Antibody Fv variants against the D-alanyl carrier protein from Bacillota

Target sequence: MLKMEEKILDLLEEICEDDIIREERDMDLFEEDILDSLGFAELLTRIEEETGVIISPSEVVRDDINTVNKILELVKSKKQG

Starting Fv, numbered sequentially along the heavy (H:) and light (L:) chains: VH: QVQLQESGPGLVKPSETLSLTCTVSGFSGSTIYPHWVRQAPGKGLEWLGVIMKRGTTFYNTPFTSRLTISVDTSKNQFSLKLSSVTAADTAVYYCAREFAFGLDHWGQGTLVTVSS VL: EIVLTQSPDFQSVTPKEKVTITCRASQSVENDLHWYQQKPDQSPKLLIKHASVLESGIPSRFSGSGSGTDFTLTINSLEAEDAATYYCQQDYSDADTFGQGTKLEIK

Structure prediction before any mutation:
Amino acid sequence: MLKMEEKILDLLEEICEDDIIREERDMDLFEEDILDSLGFAELLTRIEEETGVIISPSEVVRDDINTVNKILELVKSKKQG
Amino acid sequence: QVQLQESGPGLVKPSETLSLTCTVSGFSGSTIYPHWVRQAPGKGLEWLGVIMKRGTTFYNTPFTSRLTISVDTSKNQFSLKLSSVTAADTAVYYCAREFAFGLDHWGQGTLVTVSS
Amino acid sequence: EIVLTQSPDFQSVTPKEKVTITCRASQSVENDLHWYQQKPDQSPKLLIKHASVLESGIPSRFSGSGSGTDFTLTINSLEAEDAATYYCQQDYSDADTFGQGTKLEIK
């Protein structure tokens, strides 16, 4: 499970182009303009590629995935079932 | 297209350090996770470890005290060091890469024999 | 450590017949189970990823199924070139493991 977490962090750093996401895991990525709607759509596609987890844009709202820790918990919960 | 090539000495003395390099060509810059896997003659595949993008490593439990995996991105190279080897470490050593899931590209493998 | 146990260890098979190989995990790996083919003196080749997704370039006679602890690799119409050793591998845990292998030979 720690390997999967590292892959998601690598992915977030790549998409956000900022390594602050590794340190500020509870920072609101949208309010701080670190992640936008286009980046979020890319994130969902890349999560499927990297983890096999499918997250439909229609099944989440921004408040469910607006921080690094929330994204990690969502992927982890969907992968387990 | 990505290709991997292992290199290093084919003979290592007991108690010394086995050292191998994997050279990657066709590297795209996409997230790639290099793995090392070995296979003793006539035996099955044994996973050794992986190194993540920021340098975090995950090693197979029996090897945690002896194994070092590292990367030199300027040379597109990944390295394996296995210390304090014995005859039980005689194997074909493969480097392999993970792009999304599974090890989708493998080197040709190199036999390392541990013998006096 | 997650142990993967394959069945059978060895099978002698006739061309054009259906072949089934199983892989059982000591605990759930969800669908993080991959299959490899290794021909003599060659490197392993990825066949199936995520239990059931066929890797690009692999013939459609290969298929995979299962989730959790019980997985199956199927070759629906065996070809002579399919004589090889087959391995399952899990990457669910922080340390990957391989099954012990299943060797297929042509009668």
């Amino acid at each position: 499970m720690l390997k999967m977490e590292e892959k998601i962090l690598d992915l977030l750093e790549e998409i956000c182009e900022d390594d602050i996401i590794r340190e500020e895991r509870d920072m609101d990525l949208f309010e701080e303009d670190i992640l936008d709607s286009l980046g979020f759509a890319e994130l969902l596609t890349r999560i499927e590629e990297e983890t096999g987890v499918i997250i439909s844009p229609s099944e989440v709202v921004r408040d469910d995935i607006n921080t690094v820790n929330k994204i990690l918990e969502l992927v982890k919960s969907k992968k387990q079932g | 297209q990505v290709q991997l090539q292992e290199s290093g000495p084919g003979l290592v003395k007991p108690s010394e350090t086995l050292s191998l390099t994997c050279t990657v060509s066709g590297f795209s810059g996409s997230t790639i996770y290099p793995h090392w896997v070995r296979q003793a003659p006539g035996k099955g595949l044994e996973w050794l470890g992986v190194i993540m993008k920021r340098g975090t490593t995950f090693y197979n439990t029996p090897f945690t005290s002896r194994l070092t995996i590292s990367v030199d991105t300027s040379k597109n190279q990944f390295s394996l060091k296995l210390s304090s080897v014995t005859a039980a470490d005689t194997a074909v050593y493969y480097c392999a890469r993970e792009f999304a899931f599974g090890l989708d590209h493998w080197g040709q493998g190199t036999l390392v024999t541990v013998s006096s | 450590e997650i142990v993967l146990t394959q069945s059978p260890d060895f099978q002698s098979v006739t061309p054009k017949e259906k072949v089934t190989i199983t892989c059982r995990a000591s605990q759930s790996v969800e669908n993080d189970l991959h299959w490899y083919q290794q021909k003599p003196d060659q490197s392993p080749k990825l066949l199936i990823k995520h239990a059931s997704v066929l890797e690009s370039g692999i013939p459609s006679r290969f298929s995979g199924s299962g989730s959790g602890t019980d997985f199956t690799l199927t070759i629906n119409s065996l070809e002579a070139e399919d004589a090889a050793t087959y391995y399952c591998q899990q990457d669910y845990s922080d340390a990957d493991t391989f099954g012990q292998g299943t060797k297929l030979e042509i009668k």

All structures and outcomes here are computational predictions, untested by experiment.

Trial 1 makes H:R54→S in CDR-H2, where the arginine forms a salt bridge with target E13 but lies against the like-charged target R22. Predicted affinity is essentially unchanged, and the starting design remains the current lead. The serine hydrogen bonds to target E6, which, along with relief from repulsion, may offset the lost bridge.

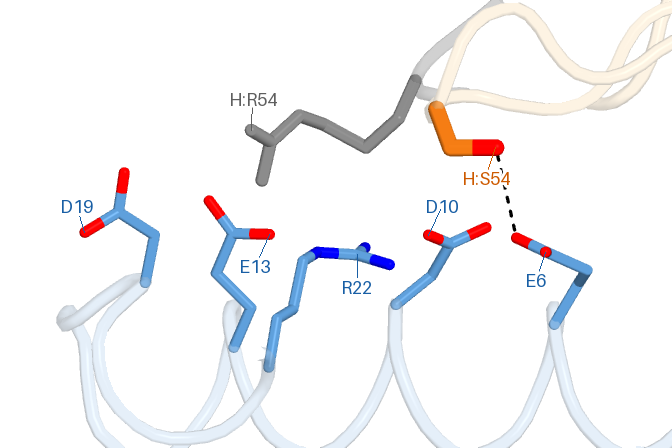
H:R54→S near target E6, E13 and R22, with the old side chain gray, the new one orange and target residues blue. Only one of the repeated predictions is pictured each time, with dashes for its possible hydrogen bonds; only those that persist from model to model count as bonds in the text.

Trial 2 makes L:E30→S in CDR-L1, replacing a glutamate that rests against target K79 and Q80. Predicted affinity increases, and the substitution is carried forward. The serine keeps only the K79 contact, so the contacts do not explain the gain. Possibly the glutamate pays a desolvation cost with no salt bridge in return.

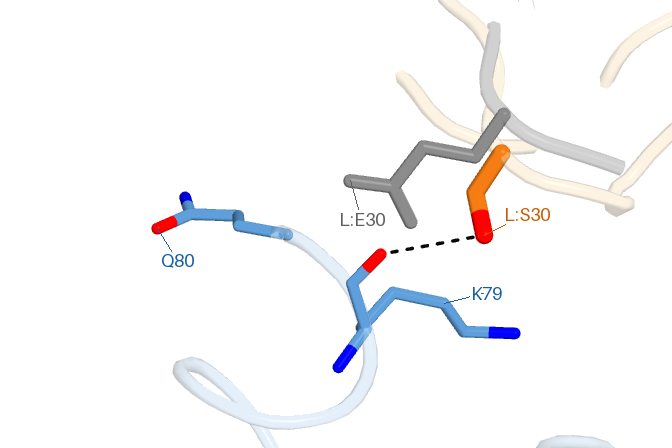
L:E30→S beside target K79 and Q80.

Trial 3 combines H:F58→R/L:D91→E. The CDR-H2 phenylalanine covers target L2, K3 and E6, while the CDR-L3 aspartate only grazes K3. The pair decreases predicted affinity. The arginine keeps the K3 contact and bridges to E6, and the glutamate bridges to target K7, but the L2 contact and the backbone hydrogen bond between L:S93 and K3 disappear. The new ion pairs apparently do not repay those losses.

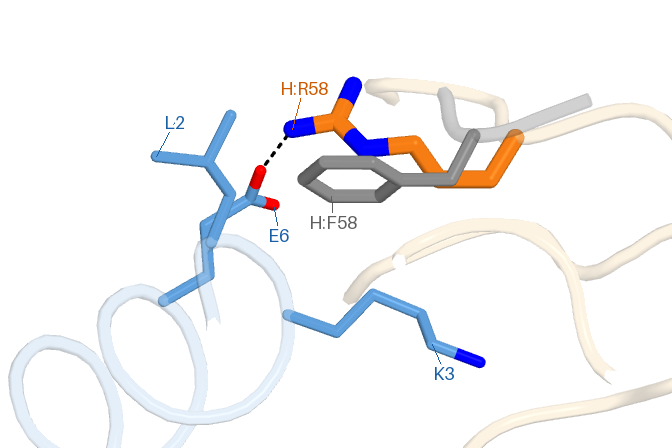
H:F58→R beside target L2, K3 and E6.

Trial 4 tests H:Y33→H/H:R54→P. The CDR-H1 tyrosine lies against target K7 and D10 and hydrogen bonds to the latter; the arginine in the current lead bridges to target E13 and D19. Predicted affinity decreases. The histidine preserves the K7 contact and the hydrogen bond, but the proline merely brushes target R22. Lost bridges, a constrained loop or the smaller ring at H:33 could each be responsible.

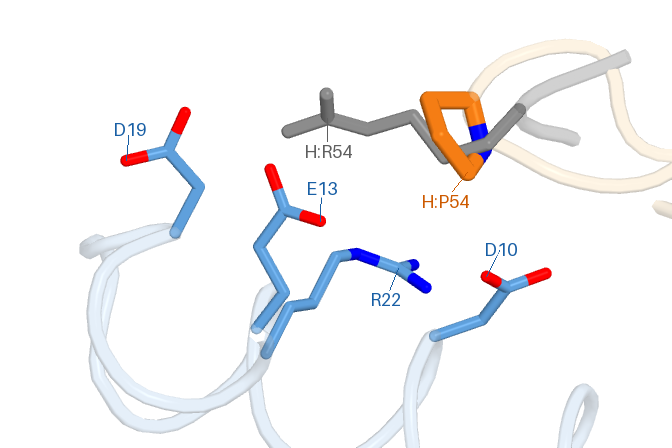
H:R54→P near target E13, D19 and R22.

Trial 5 makes H:R54→Q/L:S30→W, replacing the same bridging arginine and the serine that touches target K79. Predicted affinity increases, and this variant becomes the current lead. The glutamine gives up the bridges but meets target R22 without repulsion, while the tryptophan spreads across target G52, V53 and K79. The broad indole plausibly supplies useful packing, although neither substitution is tested alone.

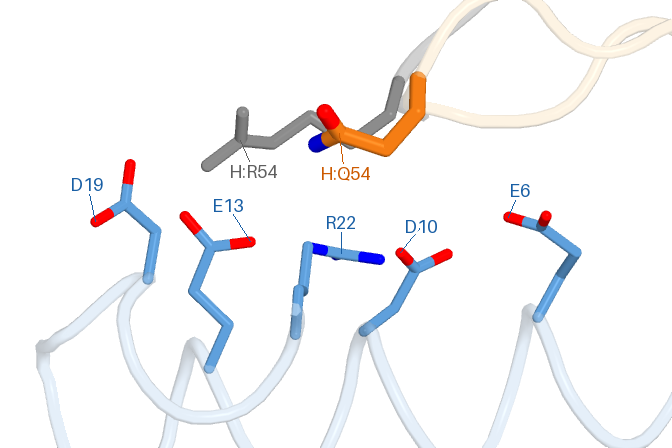
H:R54→Q near target E13, D19 and R22.

Trial 6, H:F58→S/L:Y92→N, replaces a ring on target L2 and K3 and a CDR-L3 ring on target M1 and K79. The result is a decrease in predicted affinity. The serine reaches only K3, and the asparagine scarcely meets M1. Small polar side chains probably leave too much of the target's N-terminal region uncovered.

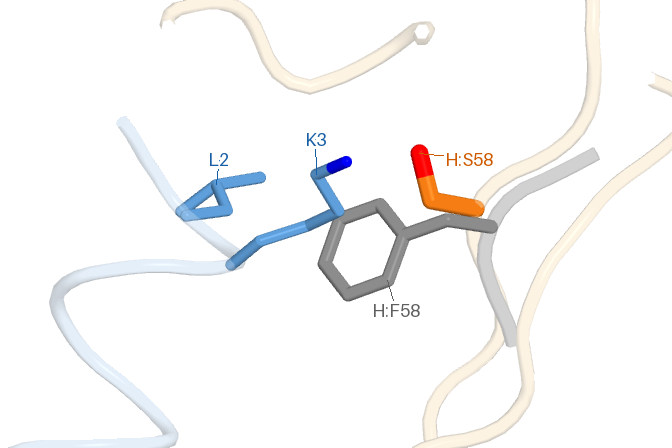
H:F58→S beside target L2 and K3.

Trial 7 makes L:D94→A in CDR-L3, where the aspartate hydrogen bonds to the backbone of target M1, L2 and K3. Predicted affinity decreases. The alanine retains just a backbone hydrogen bond to K3. The aspartate likely caps the start of the target's first helix, where free amide groups favor a nearby carboxylate.

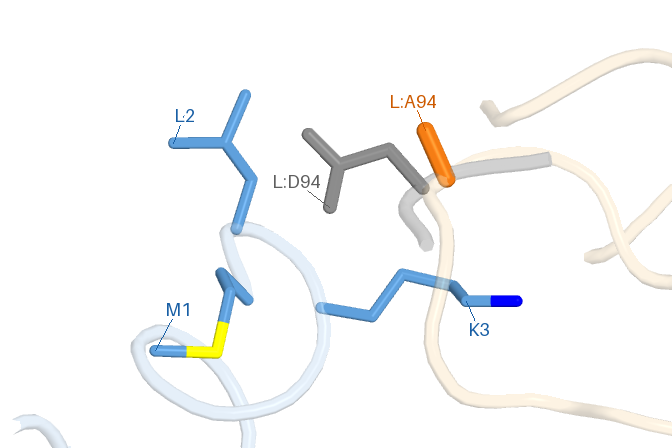
L:D94→A beside target M1, L2 and K3.

Trial 8 pairs H:T56→V/H:F101→G. The CDR-H2 threonine hardly reaches target E6, whereas the CDR-H3 phenylalanine lies across target E49, E50, T51 and G52. Predicted affinity holds about level, so the current lead stays. The glycine gives up nearly all of that patch, but the valine and H:F58 settle on E6, H:A100 meets E49, and H:Q54 hydrogen bonds to target E13. These gains may compensate for the missing ring.

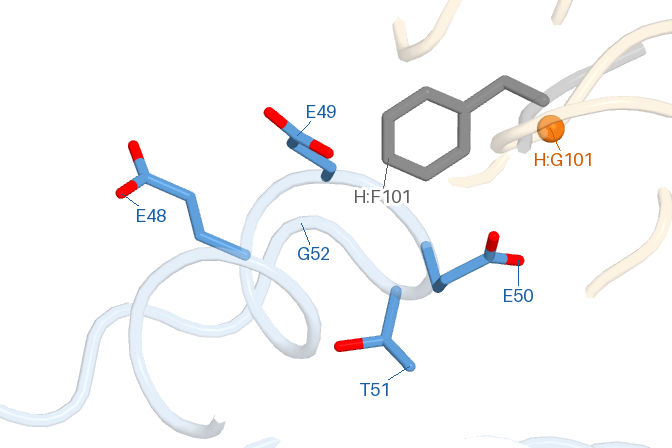
H:F101→G beside target residues E48 through G52.

Trial 9 makes H:Q54→R/H:A100→L. The glutamine rests on target R22, and the CDR-H3 alanine skims target K7, E49 and E50. Predicted affinity decreases. The arginine bridges to target E13 and D19, again close to R22, and the leucine contacts E49. A hydrophobic group may be costly there because it shields a carboxylate from water without offering a partner.

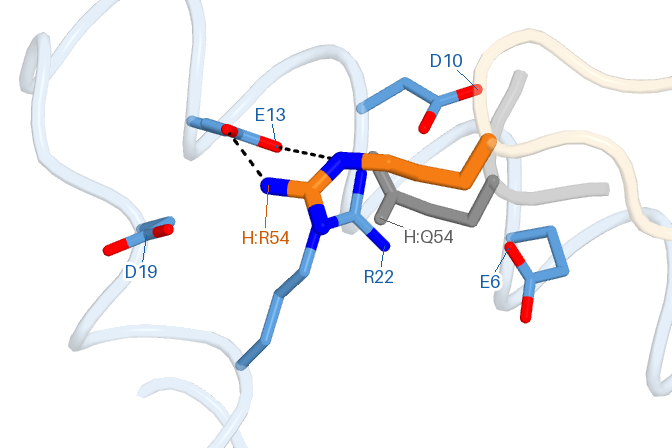
H:Q54→R near target E13, D19 and R22.

Trial 10, H:M52→I/L:D94→E, changes a CDR-H2 methionine lying along target K3, E6 and K7, together with the capping aspartate. Predicted affinity decreases sharply. The isoleucine loses K3, the glutamate touches target L2 without the backbone hydrogen bonds, and H:Y33 loses its bond to target D10. Glutamate may be too long for the cap, and the branched isoleucine may disturb its neighbors; their shares cannot be separated.

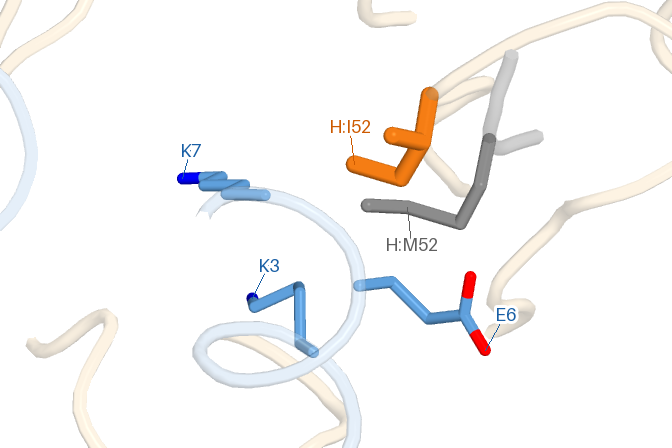
H:M52→I beside target K3, E6 and K7.

Trial 11 tests H:T56→R/L:D94→V, replacing the threonine at the fringe of target E6 and the same aspartate. There is little change in predicted affinity, and neither substitution is kept. The Fv shifts on the target, with the arginine bridging to E6 near target R22. The valine contacts target M1, K3 and E6, and its backbone hydrogen bonds to that of M1. This different arrangement seems to make up for the lost cap.

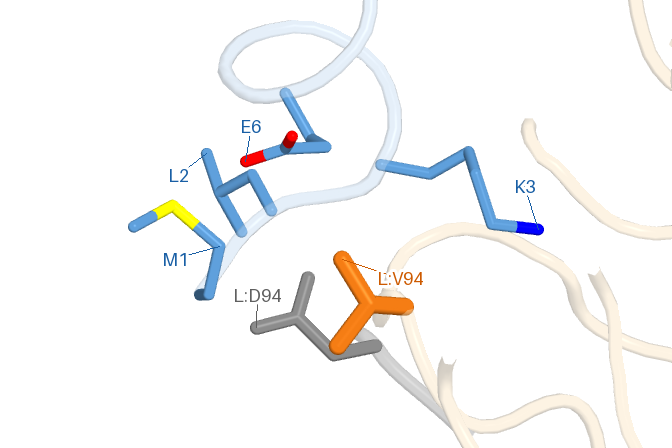
L:D94→V near target M1, L2, K3 and E6, with the old binder laid onto the new pose.

Trial 12 makes H:Q54→R/H:A100→R, again replacing the glutamine on target R22 and the alanine near target K7, E49 and E50. Predicted affinity increases, and both substitutions enter the current lead. H:R54 bridges to target E13 and D19, while H:R100 lies against E49 and E50 and forms a salt bridge with E49, despite the nearby target R46. This variant differs from trial 9 only at H:100, so arginine outperforms leucine there, probably by complementing the acidic patch.

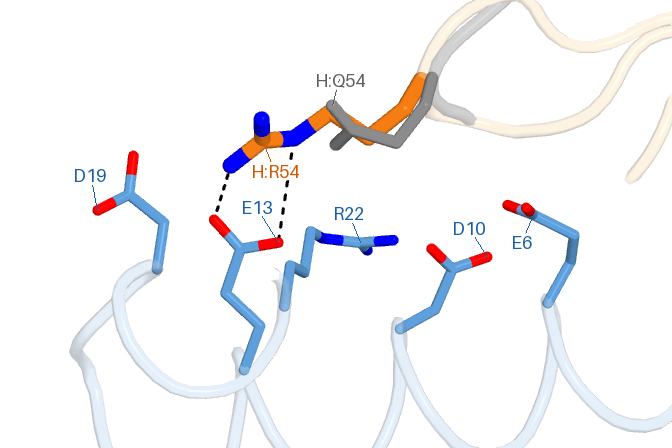
H:Q54→R among target E6, D10, E13, D19 and R22.

Trial 13 makes L:D96→Y in CDR-L3, replacing a salt-bridge partner of target K3. This substitution decreases predicted affinity. The tyrosine touches and hydrogen bonds to K3, but the backbone bond between L:S93 and that lysine is lost. A bulky neutral ring appears to serve the lysine less well than a compact negative charge.

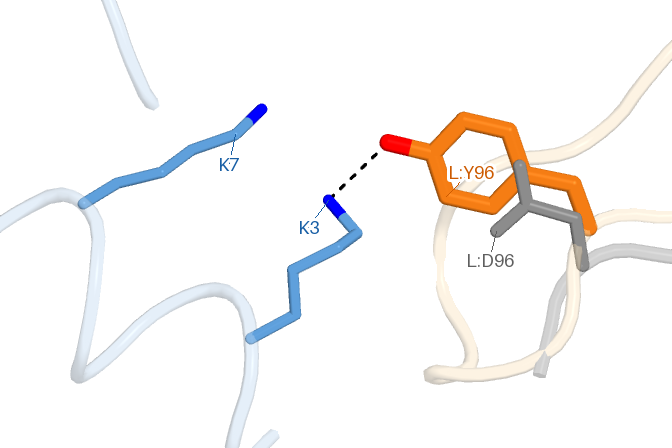
L:D96→Y near target K3 and K7.

Trial 14, L:D32→G/L:D94→F, changes the CDR-L1 aspartate that bridges to target K79 and the aspartate at the target's N-terminus. A large decrease in predicted affinity follows. The glycine makes no consistent contact, and the phenylalanine only grazes target K3. The likely cause is the simultaneous loss of polar anchors at both ends of the target chain.

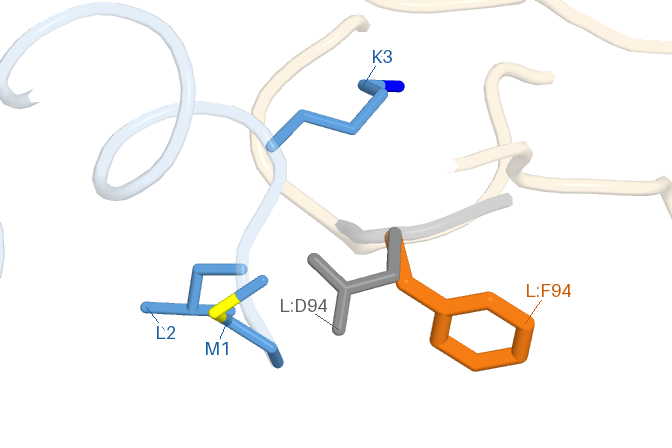
L:D94→F beside target M1, L2 and K3.

Trial 15 combines H:F101→G/L:D96→V, replacing the ring over target E49 through G52 and the aspartate paired with target K3. Predicted affinity decreases. Both new residues make only glancing contact, and L:S93 again loses its bond to K3. Given trials 8 and 13, the missing aspartate may be enough to explain this, though the missing ring could contribute.

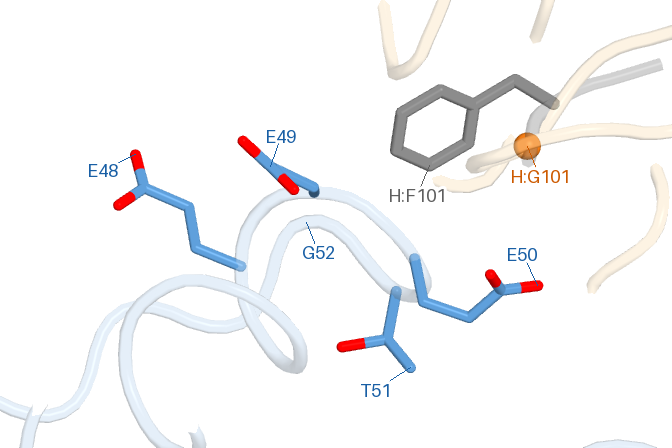
H:F101→G near target E49, E50, T51 and G52.

Trial 16 makes H:K53→Y/H:F101→N, changing a CDR-H2 lysine that leans on target D10 and the same phenylalanine. Predicted affinity decreases here too. The tyrosine hardly meets D10, and the asparagine just skims target K7, E50 and T51. Reduced packing at either site, or the loss of a positive charge near D10, could account for it.

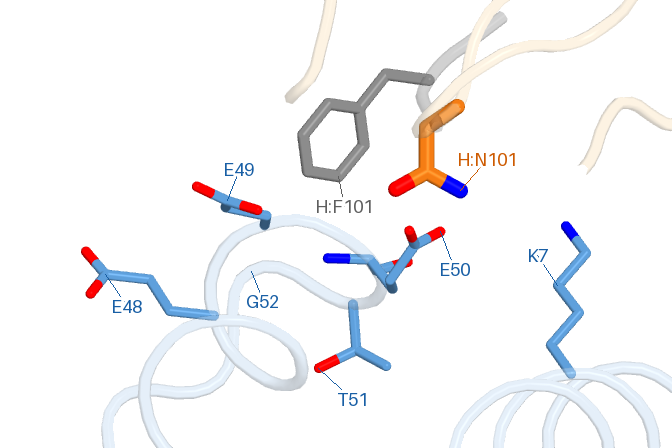
H:F101→N near target K7 and E48 through G52.

The best design overall comes from trial 12. It differs from the start by H:A100→R/L:E30→W, with H:54 back at arginine. Its predicted affinity is far higher than the starting design's, and its interface is modelled with confidence.

Final sequence: VH: QVQLQESGPGLVKPSETLSLTCTVSGFSGSTIYPHWVRQAPGKGLEWLGVIMKRGTTFYNTPFTSRLTISVDTSKNQFSLKLSSVTAADTAVYYCAREFRFGLDHWGQGTLVTVSS VL: EIVLTQSPDFQSVTPKEKVTITCRASQSVWNDLHWYQQKPDQSPKLLIKHASVLESGIPSRFSGSGSGTDFTLTINSLEAEDAATYYCQQDYSDADTFGQGTKLEIK

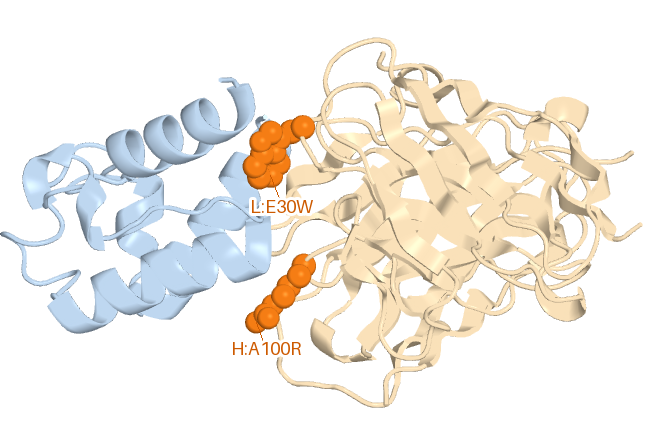
The whole final complex, with the target pale blue, the binder pale orange and the side chains that differ from the start as orange spheres.

The predictions favor a binder that matches this target's charges locally. The light chain supplies short acidic side chains: L:D94 for the backbone of target M1 through K3, L:D96 for target K3 and L:D32 for target K79. Single substitutions support the first two. On the heavy chain, H:R100 pairs with target E49, and H:E98, which is never varied, pairs with target K7. H:54 is more permissive, perhaps because arginine's attraction to target E13 and D19 is tempered by target R22.

Around these charges, the predictions favor broad packing groups: L:W30 on target G52, V53 and K79, H:F58 and L:Y92 near the target's N-terminus, and H:M52 and H:Y33 along its first helix. H:F101 covers target E49 through G52, though its loss is tolerated alongside H:T56→V. The evidence for these packing residues comes from paired substitutions and is less certain individually. The changes to avoid are removing the light-chain aspartates without compensating contacts, trading the aromatic rings for small polar groups, and placing leucine instead of arginine against target E49.